The target is a bacterial DUF3375 family protein, possibly a single domain of it: MALDYTTLDILRQNHPAWRLLRAQHAPLVASFLHRVFIVPNVRILSQADLVEALEDELFALRQQQGADLFPGTAQNYLNDWADNEKGWLRKFYPEGTDEPHFDLTAATEKALSWLEGLTE

The starting binder is a nanobody of 119 residues: QVQLVESGGGLVQAGGSLRLSCAASGITFSDYENGWYRQAPGKERELVAGISRKLGLTYYADSVKGRFTISRDNAKNTVYLQMNSLKPEDTAVYYCAAVARGAKTPDYWGQGTQVTVSS

Predicted structure:
């Protein structure tokens, strides 16, 4: 494993796991995705279920932290996290349906696993 | 007619435990985000614990993490708050609430149940 300066500088700029860990909303992204995918050992969630869960999470956070925290909608955040630039979620359409589904990218799984190691 | 009815409040010594219950009629609790709020004299009502709709994800205020547990029994249409290691600072009227999708504030509230923690 080569952890030289050039390799790390490239990872810092381009690797989705590094970008997640330094994201402004990293605590929201990491905690929510961990709770809906990792803790219950769920690989795939429909957009409807994921939106509903994130709406409820955002409601609770806004009640405690302030109404203006996280101004976007749950759908806006999920679309952003699945955007090619972020690469924290993978959005896909299962065969025979036009409802989007999501799973974690490998980069996100690595980031969450590393974060769990920090809390042990 | 939607009705949320809390029970289980009372007087308890510091370090003790209480379990609050909130039974709903007129709505299916699991179609709503459910929460327990509390209001101490002279203070604003605050969210203590929440449980999300379908997936049942839980949320806790920092002041009660590790001590309180919210749960829901869908068959009984009832939400619970198990309160352990109680402190005098937990003294308040506790309310259960239900939040409709997209709401900014709870749509339904219970009447409240008094919890008093003596030192």
């Amino acid at each position: 494993m080569a952890l030289d300066y050039t390799t790390l500088d490239i990872l810092r700029q381009n690797h989705p796991a590094w970008r997640l860990l330094r994201a402004q909303h990293a605590p929201l992204v990491a905690s929510f995705l961990h709770r809906v995918f990792i803790v219950p050992n769920v690989r795939i969630l429909s957009q409807a279920d994921l939106v509903e869960a994130l709406e409820d999470e955002l409601f609770a956070l806004r009640q405690q932290q302030g109404a203006d925290l996280f101004p976007g909608t749950a759908q806006n955040y999920l679309n952003d996290w699945a955007d090619n630039e972020k690469g924290w979620l993978r959005k896909f359409y299962p065969e025979g349906t036009d409802e989007p589904h999501f799973d974690l990218t490998a980069a996100t799984e690595k980031a969450l696993s590393w974060l769990e190691g920090l809390t042990e | 007619q939607v009705q949320l009815v809390e029970s289980g409040g009372g007087l308890v010594q510091a370090g003790g435990s209480l379990r609050l219950s909130c039974a709903a009629s007129g709505i299916t609790f699991s179609d709503y985000e459910n929460g327990w709020y509390r209001q101490a004299p002279g203070k604003e009502r605050e969210l203590v614990a929440g449980i999300s709709r379908k997936l049942g994800l839980t949320y806790y205020a920092d002041s009660v993490k590790g001590r309180f547990t919210i749960s829901r029994d869908n068959a009984k249409n009832t939400v619970y708050l198990q309160m352990n290691s109680l402190k005098p600072e937990d003294t308040a009227v506790y309310y259960c609430a239900a939040v409709a999708r997209g709401a900014k504030t709870p749509d339904y509230w219970g009447q409240g149940t008094q919890v008093t923690v003596s030192s």

The site is a helical surface on which the target's acidic Asp49, Glu52, Glu55, Asp56 and Glu57 lie alongside nonpolar Ala53, Phe59 and Ala60, with Arg35, Val36, Gln63 and Gln64 completing the patch. The nanobody meets it with all three CDR loops and part of its framework. Residues are numbered sequentially along each chain, rather than by an antibody convention. Every structure and effect described here is a model's prediction, untested by experiment.

Each variant is compared with the baseline, the best design so far. Mutations are always in the binder.

The first variant, Ser52Thr/Arg53Leu in CDR2, is strongly disfavored by the calculation. In the baseline, Ser52 rests against target Asp56. Arg53 forms salt bridges to target Glu55 and Asp56 and hydrogen-bonds to the backbone of target Glu52. Leucine has neither the charge nor the side-chain donors for this role, a plausible reason why no reliable complex emerges, although the added methyl group at position 52 may also contribute.

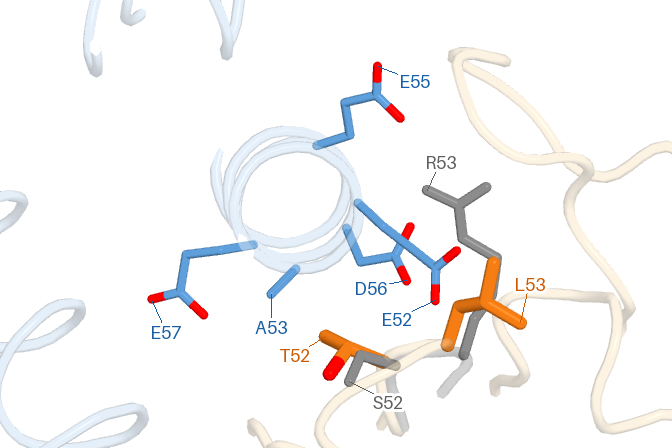
Ser52Thr/Arg53Leu laid onto the baseline pose near target Glu52, Glu55 and Asp56, with old side chains gray, new ones orange and target residues blue. In every panel, a dashed line is a polar contact in that particular model; the text goes by what most predictions agree on, which may be fewer bonds.

Thr58Asn/Tyr59Glu/Pro106Arg is expected to be a much weaker binder. In the baseline's CDR2, Thr58 hydrogen-bonds through its backbone to target Arg35 and Tyr59 lies against target Ala60, while Pro106 in CDR3 touches target Phe59. Two nonpolar contacts are handed to charged side chains, which may suit them poorly, but the variant has no well-defined pose to show which change matters.

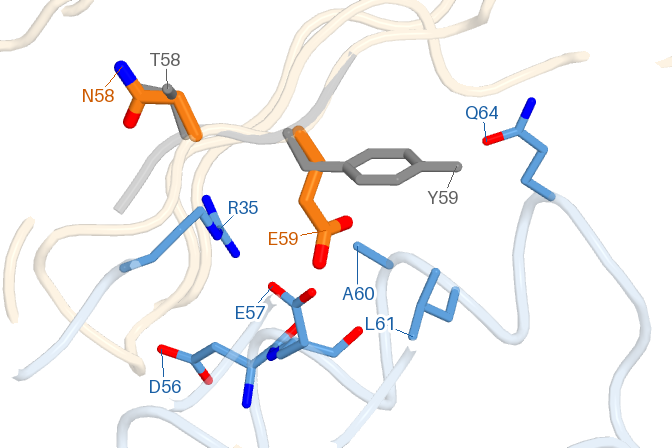
Thr58Asn and Tyr59Glu laid onto the baseline pose near target Arg35, Glu57 and Ala60.

Thr58Ser/Tyr59Leu is far inferior by the score, and its placement on the target is uncertain. Serine could in principle keep the backbone bond to target Arg35. Suspicion therefore falls on leucine, which is hydrophobic but lacks the reach and flat face that tyrosine presents to target Ala60.

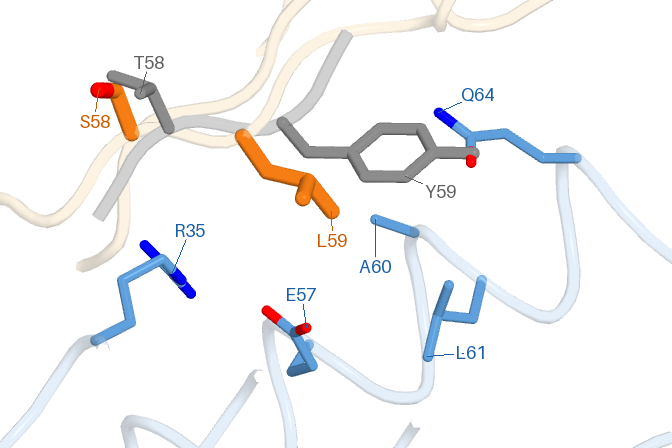
Thr58Ser/Tyr59Leu with target Arg35, Glu57 and Ala60.

In CDR3, Val99Ile/Ala103Ser gives a much poorer predicted binder. Val99 originally packs against target Phe59, which Ala103 only grazes. One mutation adds a carbon and the other a hydroxyl, yet the model no longer settles on a binding mode. The contacts do not explain so large an effect.

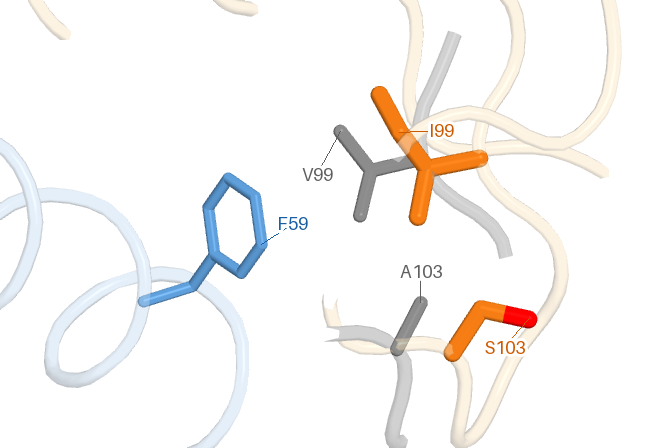
Val99Ile/Ala103Ser beside target Phe59.

Lys54Met, alone in CDR2, is predicted to be very harmful. The lysine lies along target Asp49, forms a salt bridge with it and makes a backbone hydrogen bond to target Glu52. Methionine, similarly flexible but uncharged, instead packs against target Glu52 and Ala53, with a backbone bond to Asp56.

The whole nanobody shifts. CDR2 picks up other polar contacts, but framework Tyr37 loses its hydrogen bond to target Gln63, Leu47 leaves target Ala60, and Glu33 leaves target Asp56. The lysine's salt bridge thus appears to help set the position of the entire interface.

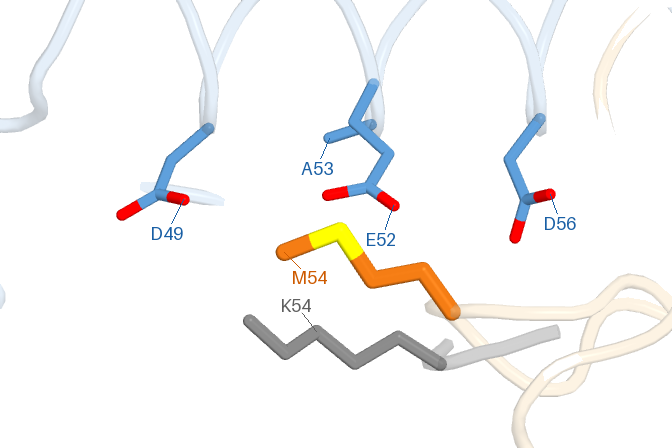
Lys54Met with target Asp49, Glu52, Ala53 and Asp56, the old binder laid onto the new pose.

With Thr58Lys/Val99Ile/Arg101Lys, predicted binding is much weaker and no dependable pose remains. Arg101 in CDR3 forms a salt bridge to target Glu55 in the baseline, and lysine retains its charge with a shorter reach. The other mutations put a positive charge near target Arg35 and more bulk near target Phe59. Their effects cannot be separated.

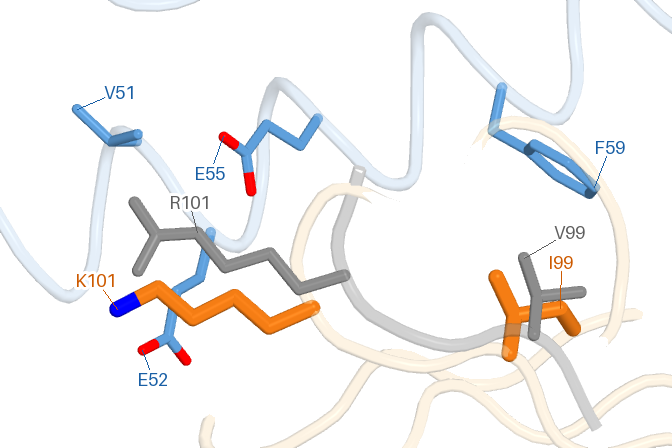
Val99Ile and Arg101Lys with target Glu52, Glu55 and Phe59.

The single mutation Tyr59Ala is heavily disfavored by the calculation. Cutting the side chain back to a methyl group removes the ring that covers target Ala60, and this is enough to leave the complex ill-defined. A small target residue such as alanine leaves room for a broad partner, and the tyrosine probably fills that room.

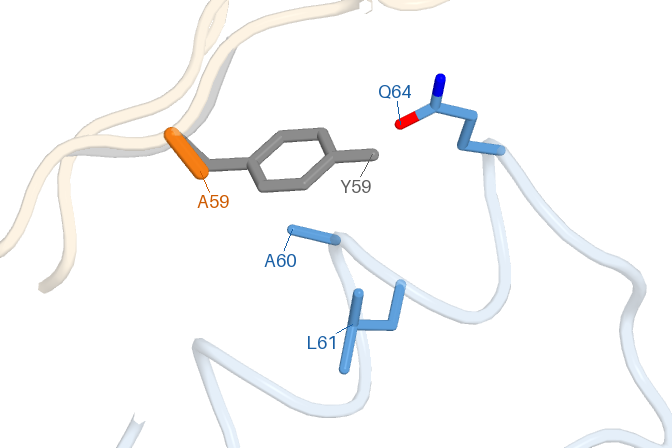
Tyr59Ala laid onto the baseline pose near target Ala60, Leu61 and Gln64.

Lys54Leu/Tyr59Arg/Val99Thr is a far poorer predicted binder, with no convincing placement. It removes the charge paired with target Asp49 and the ring on target Ala60, and brings a hydroxyl to the contact with target Phe59. Given the single mutations at positions 54 and 59, either of the first two changes might suffice.

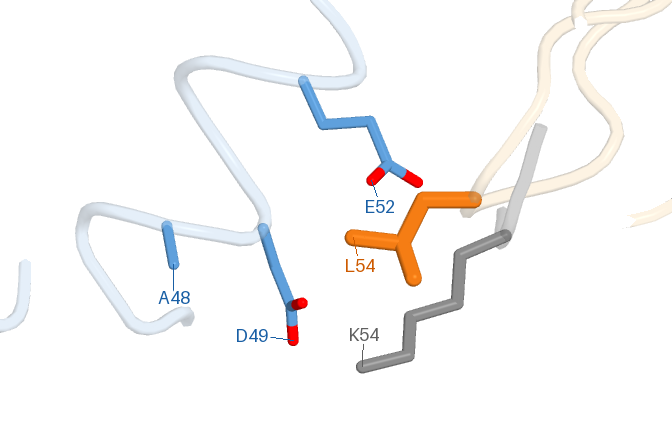
Lys54Leu laid onto the baseline pose near target Ala48, Asp49 and Glu52.

For Arg53His/Leu55Tyr/Tyr59Ser, the score is greatly inferior and the pose unresolved. Histidine is shorter than arginine and mostly neutral, so it is unlikely to bridge target Glu55 and Asp56. Leu55, which sits against target Ala53, becomes bulkier, while position 59 loses its ring. Any of these could contribute.

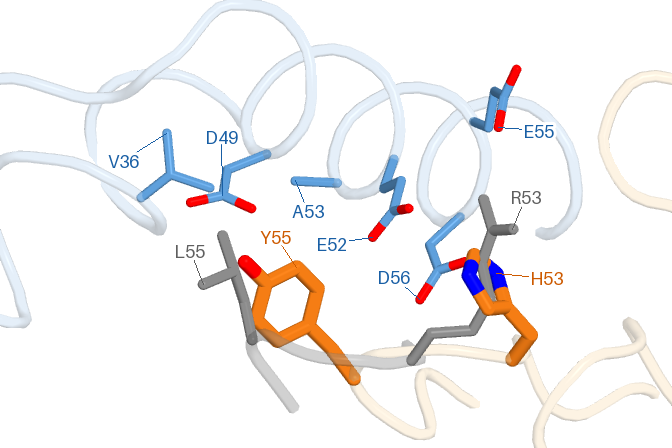
Arg53His and Leu55Tyr with target Glu52, Ala53, Glu55 and Asp56.

Arg53Ser/Lys54Leu/Tyr59Phe is expected to bind much more weakly. Both CDR2 charges facing target Asp49, Glu55 and Asp56 disappear, which could well explain why the model cannot place the nanobody. Phenylalanine preserves a ring for target Ala60, but in this company it reveals little about the value of the tyrosine hydroxyl.

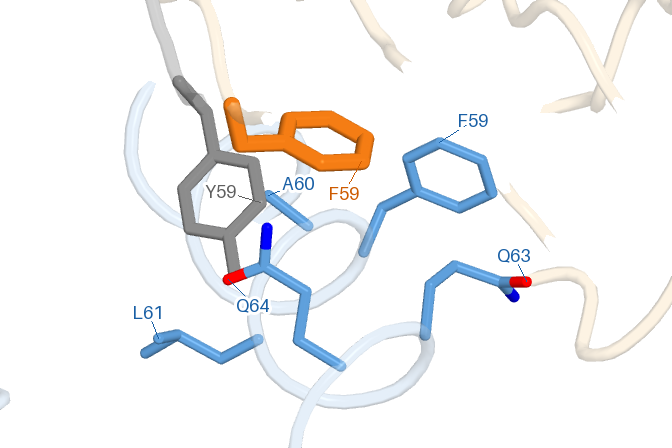
Tyr59Phe with target Phe59, Ala60, Gln63 and Gln64.

Tyr59Met/Lys104Arg is also predicted to be very harmful, leaving no trustworthy complex. Lys104 in CDR3 only brushes target Phe59 and Gln63, and arginine conserves its charge. The likelier cause is the exchange of a rigid ring for a flexible chain over target Ala60. The starting design remains the baseline.

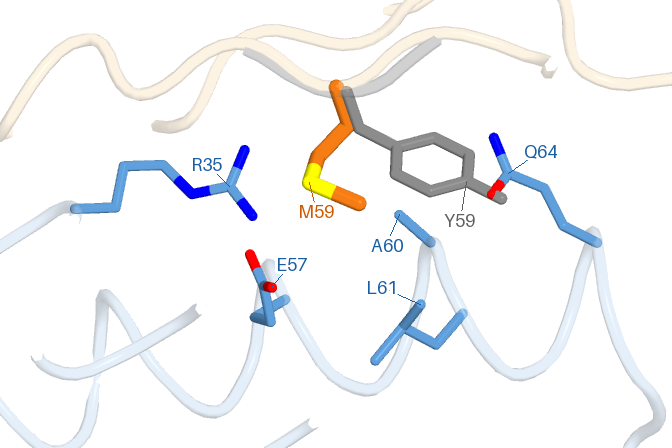
Tyr59Met with target Arg35, Glu57 and Ala60.

Glu33Trp, in CDR1, is favored by the calculation. The glutamate lies against target Asp56 and Phe59, holding its negative charge close to that of the aspartate. Tryptophan keeps both contacts, removes the clash of charges and extends to target Ala60. Relief of repulsion and better nonpolar packing probably both help.

Elsewhere, Arg53 gains a salt bridge to target Glu52 and Tyr59 a hydrogen bond to target Arg35, while Leu47 and Pro106 lose their contacts with target Ala60 and Phe59, respectively. This variant becomes the baseline.

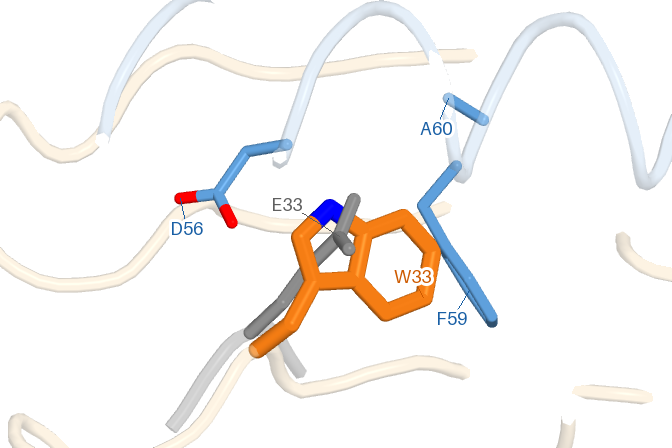
Glu33Trp with target Asp56, Phe59 and Ala60.

Trp33Phe/Gly102Ser is expected to be a stronger binder still. The smaller ring touches the same target residues, Asp56, Phe59 and Ala60, so the full indole seems unnecessary. In CDR3, serine hydrogen-bonds to target Glu55 where glycine had no lasting contact, although Arg53 gives up its new salt bridge to target Glu52. The gain belongs to the pair, and both mutations are carried forward.

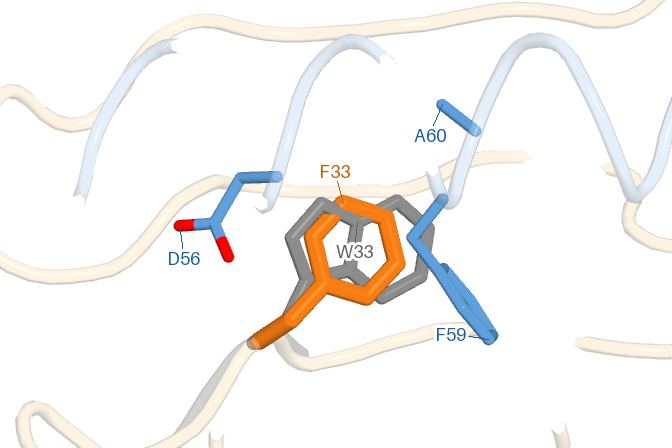
Trp33Phe with target Asp56, Phe59 and Ala60.

On this baseline, Val99Ile is predicted to be harmless but no help. Isoleucine packs against target Phe59 as valine does, and the extra carbon brings no new partner. The earlier losses involving this mutation may reflect the accompanying changes or the different background. Valine stays.

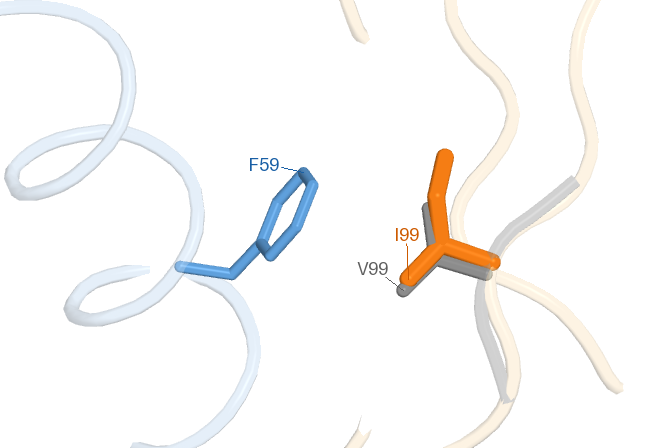
Val99Ile beside target Phe59.

Val99Leu is inferior by the score. Leucine still touches target Phe59, but Phe33 loses target Ala60, and Tyr59 trades its hydrogen bond to target Arg35 for one to the backbone of target Glu57. Since leucine and isoleucine are the same size, shape is the likely distinction: valine and isoleucine branch next to the backbone, whereas leucine branches farther out and may nudge its neighbors.

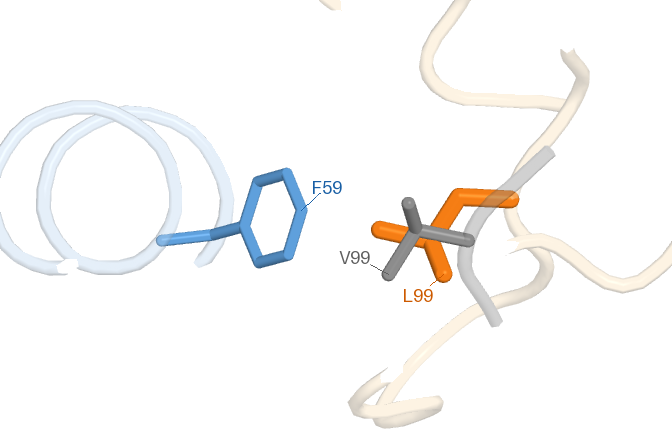
Val99Leu beside target Phe59.

Thr58Glu/Lys104Arg leaves predicted binding about the same. Glutamate keeps the hydrogen bond to target Arg35, understandably for a bond made by the main chain, but forms no salt bridge with it. Lys104, which in this baseline has a backbone hydrogen bond to target Gln63, gives way to an arginine that only skims target Phe59, Gln63 and Ala67. Neither mutation is kept.

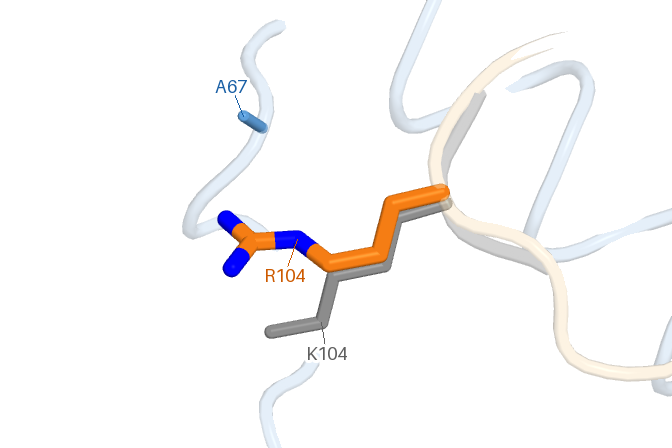
Lys104Arg near target Ala67.

Arg53Tyr makes a much poorer predicted binder. Tyrosine retains packing against target Glu52 and the backbone bond to target Asp56, but the salt bridges to target Glu55 and Asp56 vanish, as does the hydrogen bond to the Glu52 backbone. Phe33 also loses target Ala60, and Lys54 its backbone bond to target Glu52. A new salt bridge from Arg101 to target Glu52 does not make up the difference. This isolated change suggests that the acidic cluster needs arginine's charge and donors, for which bulk is no substitute.

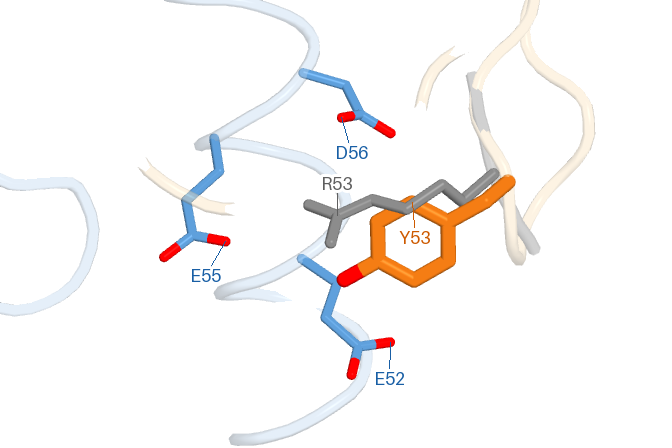
Arg53Tyr with target Glu52, Glu55 and Asp56.

Thr58Asn/Ser102Gly is neither favored nor disfavored by the calculation. Asparagine preserves the backbone bond to target Arg35, while glycine gives up the hydrogen bond to target Glu55. Unless the two effects cancel, the serine's bond is worth little, hinting that phenylalanine supplied more of the earlier gain. The baseline is unchanged.

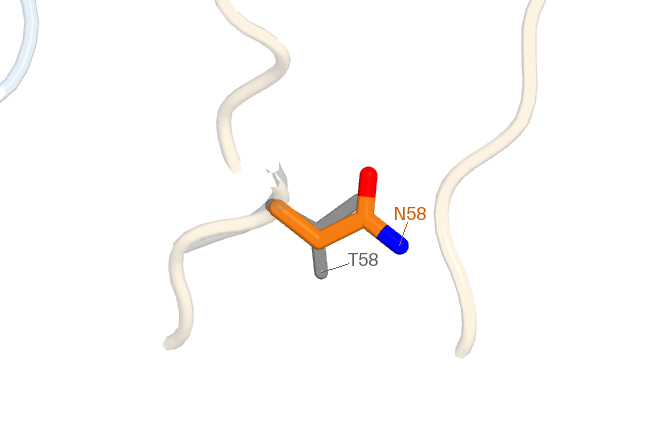
Thr58Asn, with no target residue close enough to be drawn.

Phe29Leu/Asp31Ser/Arg101Asn is superior by the score and becomes the baseline. The two CDR1 positions make no persistent contact with the target before or after mutation, and Arg101 surrenders its salt bridge to target Glu55 for an asparagine that hardly reaches it. The contacts do not account for the improvement. Removing Asp31 might ease long-range repulsion from the acidic site, or the loops might settle differently, but none of the three mutations is isolated.

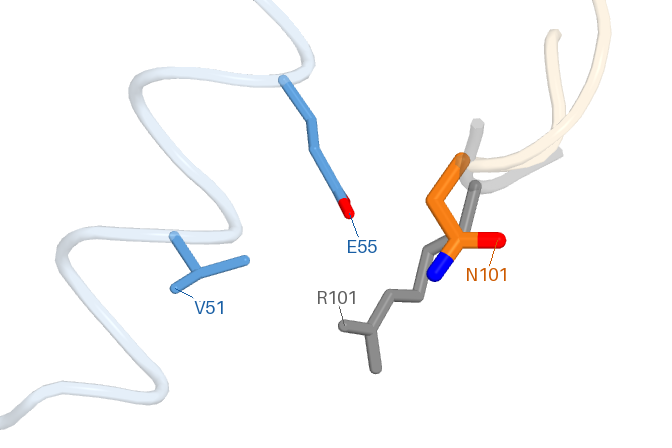
Arg101Asn with target Val51 and Glu55.

This variant is the best design overall, a much better predicted binder than the start, with a confidently modelled interface. It differs from the starting nanobody by Phe29Leu/Asp31Ser/Glu33Phe/Arg101Asn/Gly102Ser.

Final sequence: QVQLVESGGGLVQAGGSLRLSCAASGITLSSYFNGWYRQAPGKERELVAGISRKLGLTYYADSVKGRFTISRDNAKNTVYLQMNSLKPEDTAVYYCAAVANSAKTPDYWGQGTQVTVSS

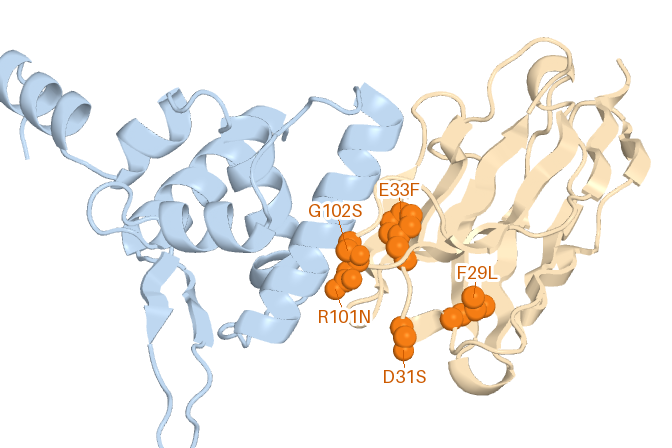
The final complex, with the target pale blue, the binder pale orange and side chains that differ from the start shown as orange spheres.

The predictions favor a binder that answers this target's acidic residues with precisely placed positive charges and covers the neighboring nonpolar patch with rings. Arg53 should face target Glu55 and Asp56, and Lys54 target Asp49, whereas the salt bridge from position 101 appears dispensable. Position 33 favors an uncharged aromatic side chain across target Asp56, Phe59 and Ala60. Tyr59 covers target Ala60 from its own position and, in the final design, hydrogen-bonds to target Arg35 and Glu57. Position 99 suits valine or isoleucine against target Phe59, and position 58, which binds through its backbone, accepts several polar side chains in the improved background.

The calculations argue against an acidic side chain at binder position 33, leucine at 99, loss of the ring at 59, and uncharged replacements at 53 or 54.